# Fitting a helical minibinder to a head tail connector protein

A tryptophan sits in a loop, with a glycine on one side and an alanine and a valine on the other. It is the most distinctive residue of our site on the target, a head tail connector protein from a viral metagenome. The sequence used here may be just one domain of that protein.

Target sequence: MQEIEDKIFDMIANDAVIQGYTGWAVADERVYHDWPPEDVELSAAKPAYITMRFLAPGPIVEAQHVQPIQFPDETVELNVWANSALLRSQVAERLMDIFWSRADATDKWTEIWTANFRIMKIVQEMAEDLEELHPGTNQIICWRKMMRLGLGPIYKDR

Starting minibinder: SQKELLKEADELLEKLSEVLIRINERDGDVIPEDITDFLETMEEIAEVAKKLEPELRKKVLKAAMARLIVAMIQYAESQARKQ

Co-folded model of the target and the binder:
């Protein structure tokens, strides 16, 4: 759902630490829907970026909830692209902190609210480190991490 | 113009990011030159920001503060490794 996607995107894109790690600028926010710009830069000045893609929704949860109405779980795929392995890890850890700090282990989950929906929990379902090699030299040109986050249960409130 | 000022601000923000990368390449070890370069660039950003419209000024200063926060995190992590 677009409202959910917009909320998750804004939580990442407006995070000051993510902005610092990626080299955020007014003209280049470094967090992109689906795919980066064709000529996206990885440089000392702009050393990381993030892409976000929502995957197909899970099965509809029928008849579990008369009130509030429960909606299908969502899955978001995040990709971190960085110019070093250390920075890749720093960005990935911050992404988890954005969501885990809302539900710390000793306290209570902090619900994520949109105008019409309530996301009860976000969990990392998988993560994979990948390296992209220059085809001519086999030197690593990009350190990538793919992360899949599960969002649910999701409820609509009046 | 506001467009030219914003371009100048973005170039200065890129200079801040370059300092952060140098620190990261040294495993978070901060040297005096890094501090000097960072602070001088922050002063230049502040001067440009004074000339920007309020909404653009807030965004530029937020971006500069974001880089400062990362610098502090890198420094703190470096100190923890030395214990």
């Amino acid at each position: 759902m677009q409202e959910i996607e917009d909320k998750i995107f804004d939580m990442i894109a407006n995070d000051a630490v993510i902005q610092g790690y990626t080299g955020w600028a007014v003209a280049d926010e470094r967090v992109y829907h689906d795919w980066p710009p064709e000529d996206v830069e990885l440089s000392a000045a702009k050393p990381a970026y993030i892409t976000m893609r929502f995957l197909a929704p899970g099965p509809i949860v029928e008849a579990q909830h008369v009130q509030p109405i429960q909606f299908p779980d969502e899955t978001v795929e995040l990709n971190v692209w960085a110019n070093s392995a250390l920075l890749r890890s720093q960005v990935a850890e911050r992404l988890m902190d954005i969501f885990w700090s809302r539900a710390d282990a000793t306290d209570k989950w902090t619900e994520i609210w949109t105008a019409n929906f309530r996301i009860m929990k976000i969990v990392q379902e998988m993560a994979e480190d990948l390296e992209e090699l220059h085809p001519g030299t086999n030197q690593i040109i990009c350190w990538r991490k793919m992360m899949r986050l599960g969002l649910g249960p999701i409820y609509k409130d009046r | 113009s506001q467009k030219e000022l914003l371009k100048e601000a973005d170039e200065l923000l890129e200079k801040l990011s370059e300092v952060l990368i140098r620190i990261n390449e040294r495993d978070g070890d901060v040297i005096p030159e890094d501090i000097t370069d960072f602070l001088e660039t922050m002063e230049e950003i502040a001067e440009v920001a004074k000339k920007l419209e309020p909404e653009l000024r807030k965004k530029v200063l937020k971006a500069a503060m974001a880089r400062l926060i990362v610098a502090m995190i890198q420094y703190a992590e470096s100190q923890a490794r030395k214990q």

The binder has 83 residues. Its first helix runs past target Val26 and a loop spanning Ala44 to Pro47. Its third helix lies against the target helix that carries Ala16 to Tyr21, and reaches the loop holding Trp24.

Each round makes one mutation in the parent, the best binder so far, and compares the two. However believable they look, all structures and binding effects here are computed, not measured.

## 1. Binder position 10

Q: What happens with p.Asp10Gly, which removes an acidic side chain from the first helix?

A: Predicted binding is reduced. In the parent, Asp10 forms a hydrogen bond to the backbone of target Val26, and with glycine the binder has no reliable placement. A carboxylate is a good partner for a loop's exposed backbone NH groups, so losing it is a likely cause. Glycine may also loosen the helix. The parent stays.

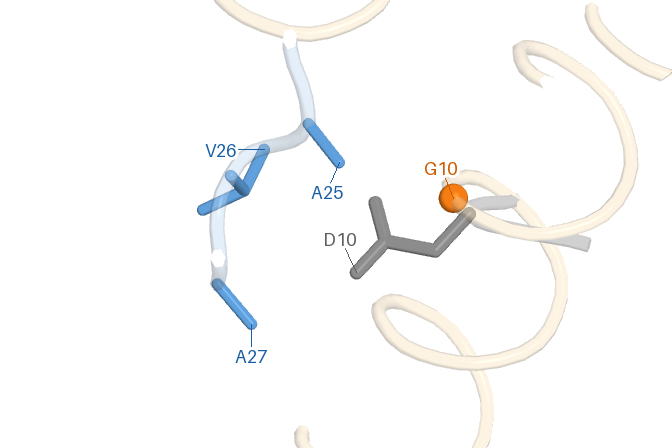
The p.Asp10Gly variant is laid onto the parent's pose near target Ala25, Val26 and Ala27, with the old side chain gray, the new one orange and target residues blue. Dashes in these pictures mark polar contacts in a single prediction; the text goes by what most predictions agree on, which may be fewer bonds.

## 2. Binder position 18

Q: How does p.Glu18Trp fare, two turns farther along the helix?

A: It comes out behind in the prediction. Glu18 rests against target Ala44 and Ala45, whereas the tryptophan variant cannot be positioned with confidence. Two alanines might seem to invite a hydrophobic partner, but a flexible glutamate probably follows their surface more easily than a broad, rigid ring. Glu18 is retained.

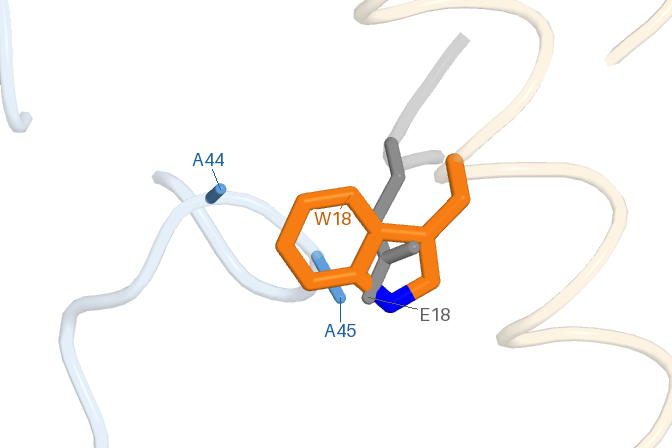
Binder mutation p.Glu18Trp is shown beside target Ala44 and Ala45.

## 3. Binder position 67

Q: In the third helix, p.Arg67Lys trades one positive residue for another. What follows?

A: The mutation is predicted to be very harmful. Arg67 lies against target Gly23 and hydrogen-bonds to the backbone of Gly23 and Trp24. With lysine, no dependable binding arrangement emerges. Arginine's flat guanidinium group can donate to neighbouring carbonyls at once, and lysine's single amino group presumably cannot reproduce that geometry. The parent keeps its arginine.

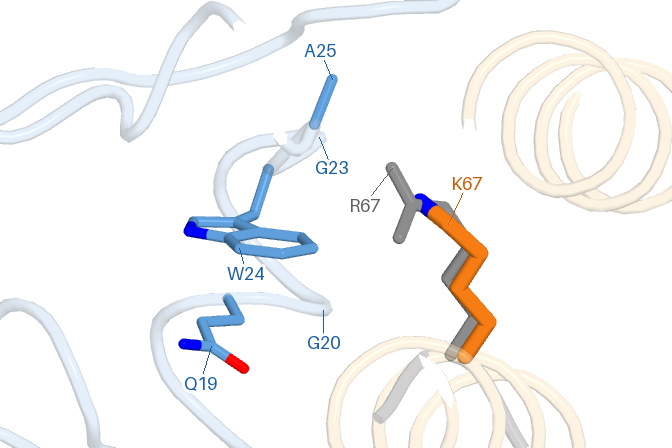
The site of p.Arg67Lys appears with target Gln19, Gly20, Gly23, Trp24 and Ala25.

## 4. Binder position 21

Q: What does the smaller, more polar side chain of p.Ile21Thr do?

A: Predicted binding is essentially unchanged. Ile21 touches target Ala44 and Pro47, while threonine makes no lasting contact. Binder Ser17 also loses its hydrogen bond to the Ala45 backbone, and Glu18 leaves Ala44.

On the third helix, however, Lys62 meets target Ala16, and Gln74 and Glu77 form hydrogen bonds to target Gln90. Gains on one helix may offset losses on the other. The mutation is not carried forward.

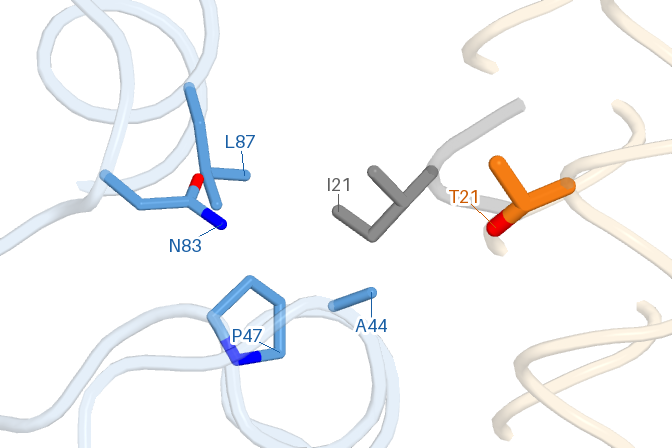
Target Ala44, Pro47, Asn83 and Leu87 are drawn around p.Ile21Thr.

## 5. Binder position 50

Q: What is the effect of p.Lys50Glu, a charge reversal in the second helix?

A: Predicted binding is improved, although neither residue holds a steady contact with the target. The differences lie elsewhere. Binder Lys59 now packs against target Trp24, Lys62 meets Ala16, and Glu77 hydrogen-bonds to Gln90. Meanwhile Ser17 loses its bond to the Ala45 backbone, Glu18 leaves Ala44, and Ile21 leaves Pro47.

Several of these shifts also appear in round 4, so they do not clearly explain the gain. An indirect effect of charge is possible. This variant becomes the parent.

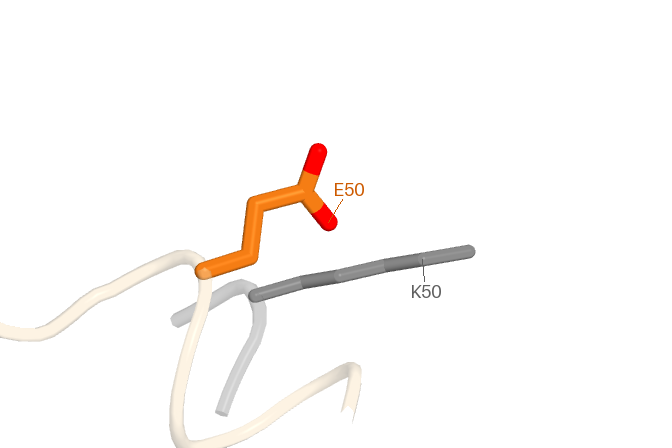
Mutation p.Lys50Glu is shown with no target residue near enough to draw.

## 6. Binder position 20

Q: And p.Leu20Phe, which exchanges one hydrophobic residue for another in the first helix?

A: The prediction puts it behind the parent. Neither leucine nor phenylalanine engages the target consistently, so the contacts offer no explanation. The ring might disturb how the binder's own helices fit together, but that is conjecture. Leu20 remains.

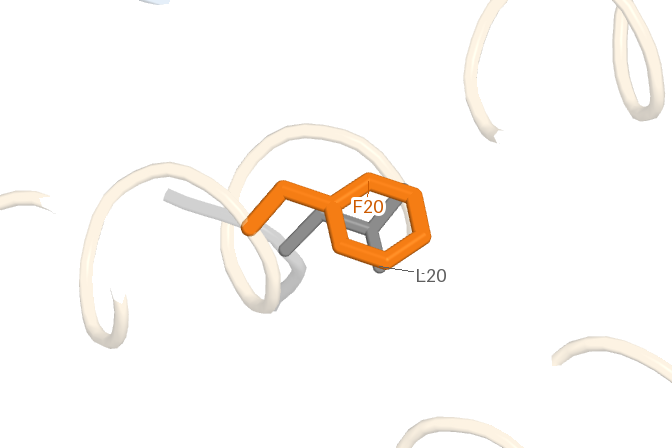
The view of p.Leu20Phe includes no target residues, as none lies close enough.

## 7. Binder position 62

Q: How does the same lysine-to-glutamate exchange turn out in the third helix, as p.Lys62Glu?

A: Predicted binding is sharply reduced. In this parent, Lys62 hydrogen-bonds to the backbone of target Asn14 and leans on Ala16. Glutamate keeps neither contact. Binder Asp10 also stops packing against Val26, and Lys59 against Trp24.

Lysine can donate a hydrogen bond to a backbone carbonyl, which a charged glutamate cannot do. Nearby target Asp15 might also repel the new charge. We keep Lys62.

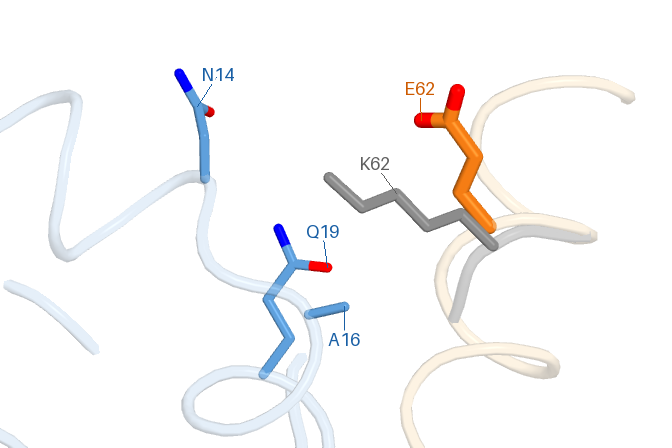
Binder mutation p.Lys62Glu is seen with target Asn14, Ala16 and Gln19.

## 8. Binder position 74

Q: What comes of p.Gln74Met, which swaps a polar side chain for a nonpolar one of similar length?

A: It comes out far ahead in the prediction. Gln74 only grazes target Tyr21, Leu87 and Gln90, while methionine settles against Tyr21. Its flexible, sulfur-containing side chain suits an aromatic ring and has no amide needing hydrogen-bond partners, which plausibly accounts for the gain.

The first helix benefits too, with Glu18 packing on target Ala44 and Ala45, and Ile21 on Pro47. Lys62 gives up its contact with Ala16, and Glu77 its bond to Gln90. The new parent carries Glu50 and Met74.

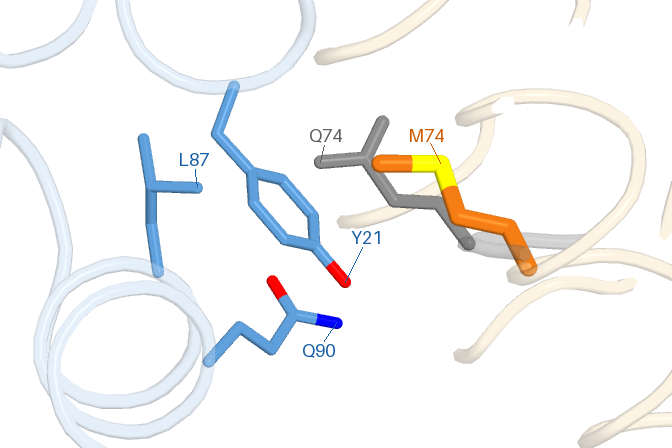
Target Tyr21, Leu87 and Gln90 are drawn beside p.Gln74Met.

## 9. Binder position 67

Q: What does an aromatic residue do here, in p.Arg67Tyr?

A: Predicted binding is greatly reduced. The parent's arginine still bonds to the backbone of target Gly23 and Trp24, and the tyrosine variant finds no convincing position. Tyrosine offers a flat surface and a hydroxyl, just as lysine offers a positive charge. Since neither serves, the loop seems to need arginine's combination of reach and hydrogen-bond donors. Arg67 stays.

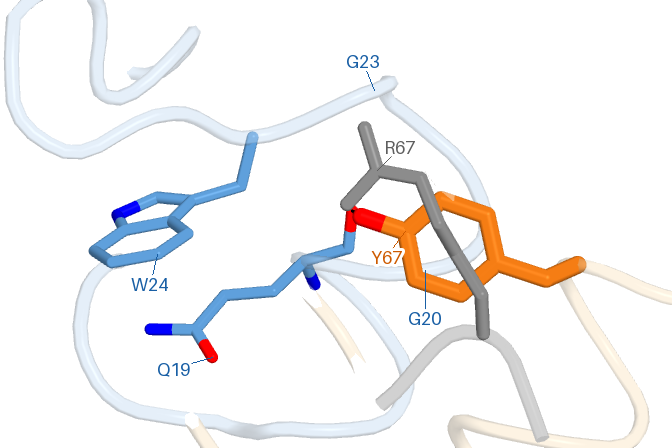
Mutation p.Arg67Tyr is pictured with target Gln19, Gly20, Gly23 and Trp24.

## 10. Binder position 66

Q: Next door, p.Ala66Leu enlarges a small side chain. What is the result?

A: This change is predicted to be strongly harmful. Ala66 fits against target Ala16 and Gln19, and with leucine the modelled complex becomes uncertain. Where two helices approach closely, a methyl group may fill all the available room, so extra bulk would push them apart. The alanine is retained.

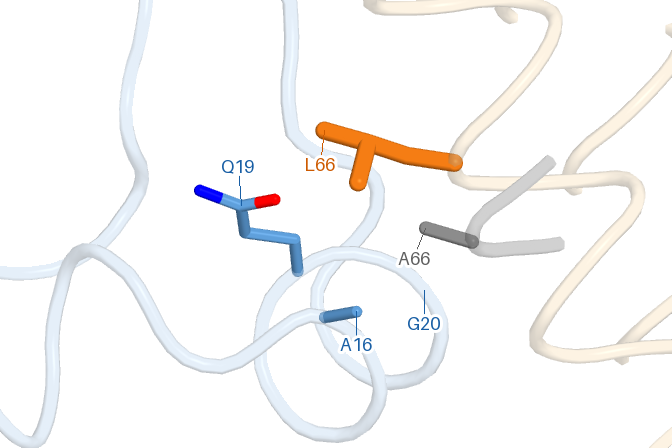
The close-up of p.Ala66Leu includes target Ala16, Gln19 and Gly20.

## 11. Binder position 18

Q: How does p.Glu18Phe compare with the parent?

A: It falls far behind in the prediction. Glu18 touches both target Ala44 and Ala45, but phenylalanine touches only Ala44, and binder Asn24 loses its packing against target Leu86. Together with the tryptophan result, this suggests that the shallow loop surface accommodates rigid rings poorly, though losing the negative charge could also matter. Glu18 is kept.

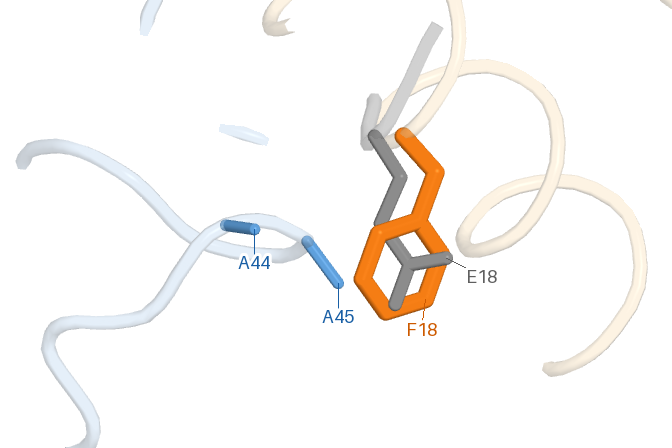
Target Ala44 and Ala45 are shown next to p.Glu18Phe.

## 12. Binder position 10

Q: What difference does one extra methylene group make, in p.Asp10Glu?

A: Predicted binding is improved. In the current parent, Asp10 packs against target Ala25 and Val26 and hydrogen-bonds to the backbone of Val26 and Ala27. Glutamate preserves all of this, and binder Lys59 gains a contact with Val26.

With the same partners before and after, the reason is not obvious. The longer side chain may reach the loop with less strain, and glutamate generally suits a helix better than aspartate. Glu10 joins Glu50 and Met74 in the parent.

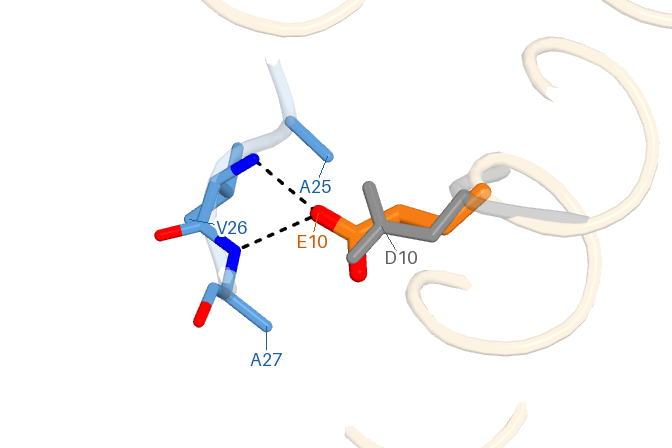
Mutation p.Asp10Glu is displayed alongside target Ala25, Val26 and Ala27.

## 13. Binder position 66

Q: What happens when p.Ala66Glu brings in a charged side chain?

A: The prediction places it a long way behind. Ala66 sits against target Ala16 and Gln19, while the glutamate variant yields no trustworthy complex. A charge close to target Asp15 may be unwelcome, but uncharged leucine also fares badly. Limited space is the simplest inference that covers both. The parent stands.

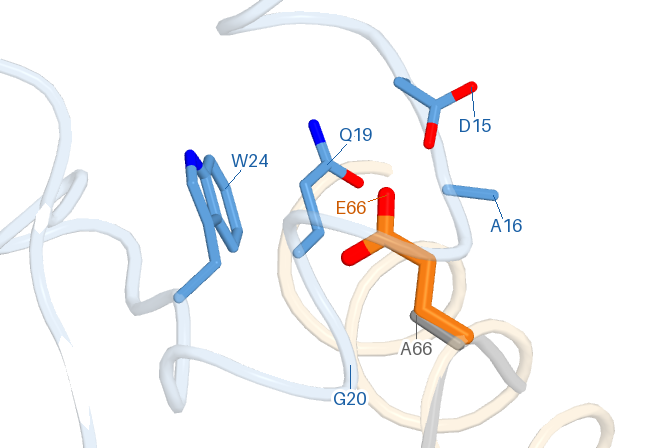
The p.Ala66Glu variant is superimposed on the parent's pose, with target Asp15, Ala16, Gln19, Gly20 and Trp24.

## 14. Binder position 10

Q: Where does the charge reversal p.Glu10Lys lead?

A: Predicted binding is severely reduced. Glu10 lies against target Ala25 and Val26 and bonds to the backbone of Val26 and Ala27, but with lysine the binder's location is in doubt. Lysine's amino group cannot accept hydrogen bonds from backbone NH groups. A need for an acceptor would fit everything tried here, with aspartate and glutamate favored over glycine and lysine. Glu10 remains.

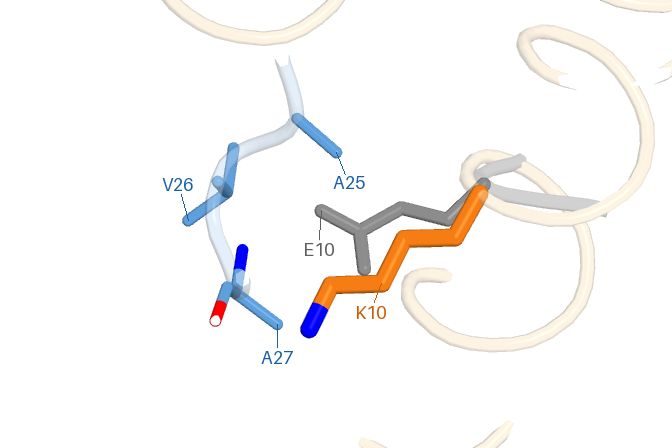
The p.Glu10Lys variant is overlaid on the parent's pose beside target Ala25, Val26 and Ala27.

## 15. Binder position 6

Q: One turn toward the N terminus, what does p.Leu6Trp do?

A: It is predicted to be highly harmful. Leu6 makes a hydrophobic contact with target Val26, and the tryptophan variant has no well-defined placement. The large ring may crowd the valine or disturb neighbouring binder Glu10. The leucine stays.

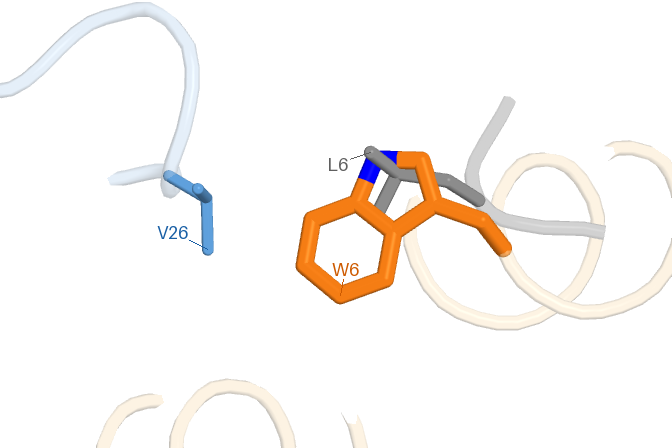
Binder mutation p.Leu6Trp is shown with target Val26.

## What this target wants

The best design is the one from round 12, carrying p.Asp10Glu, p.Lys50Glu and p.Gln74Met. It comes out far ahead of the starting binder in the prediction, and its interface is modelled with confidence.

Final minibinder: SQKELLKEAEELLEKLSEVLIRINERDGDVIPEDITDFLETMEEIAEVAEKLEPELRKKVLKAAMARLIVAMIMYAESQARKQ

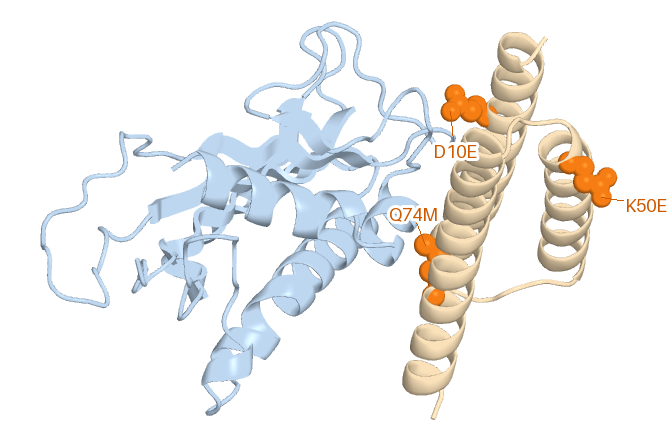
The whole final complex shows the target in pale blue and the binder in pale orange, with side chains that differ from the start as orange spheres.

The predictions favor a binder that holds the backbone of the target's Trp24 loop with complementary groups: arginine at position 67 for Gly23 and Trp24, and an acid at position 10, preferably glutamate, for Val26 and Ala27. Around them, binder Leu6, Lys59 and Ala63 pack against the side of the loop formed by Trp24 and Val26.

Along the target helix, they favor a small alanine at binder position 66 and a flexible, nonpolar methionine at 74, against Tyr21. Binder Val70 and Ile73 add hydrophobic packing around target Val17, though neither is varied here.

At the target's Ala44 to Pro47 loop, glutamate is preferred to aromatic rings at binder position 18, while position 21 tolerates threonine as well as isoleucine. Binder Glu14 forms a salt bridge with target Lys46, Ser17 rests on Ala45, and Asn24 reaches Leu86 and Gln90, all untested by mutation. Away from the interface, glutamate is favored at position 50 for reasons that remain unclear.

The predictions argue against replacing Arg67, removing the acid at position 10, enlarging Ala66 or making position 62 negative. They also disfavor the aromatic rings tried at positions 6, 18 and 20.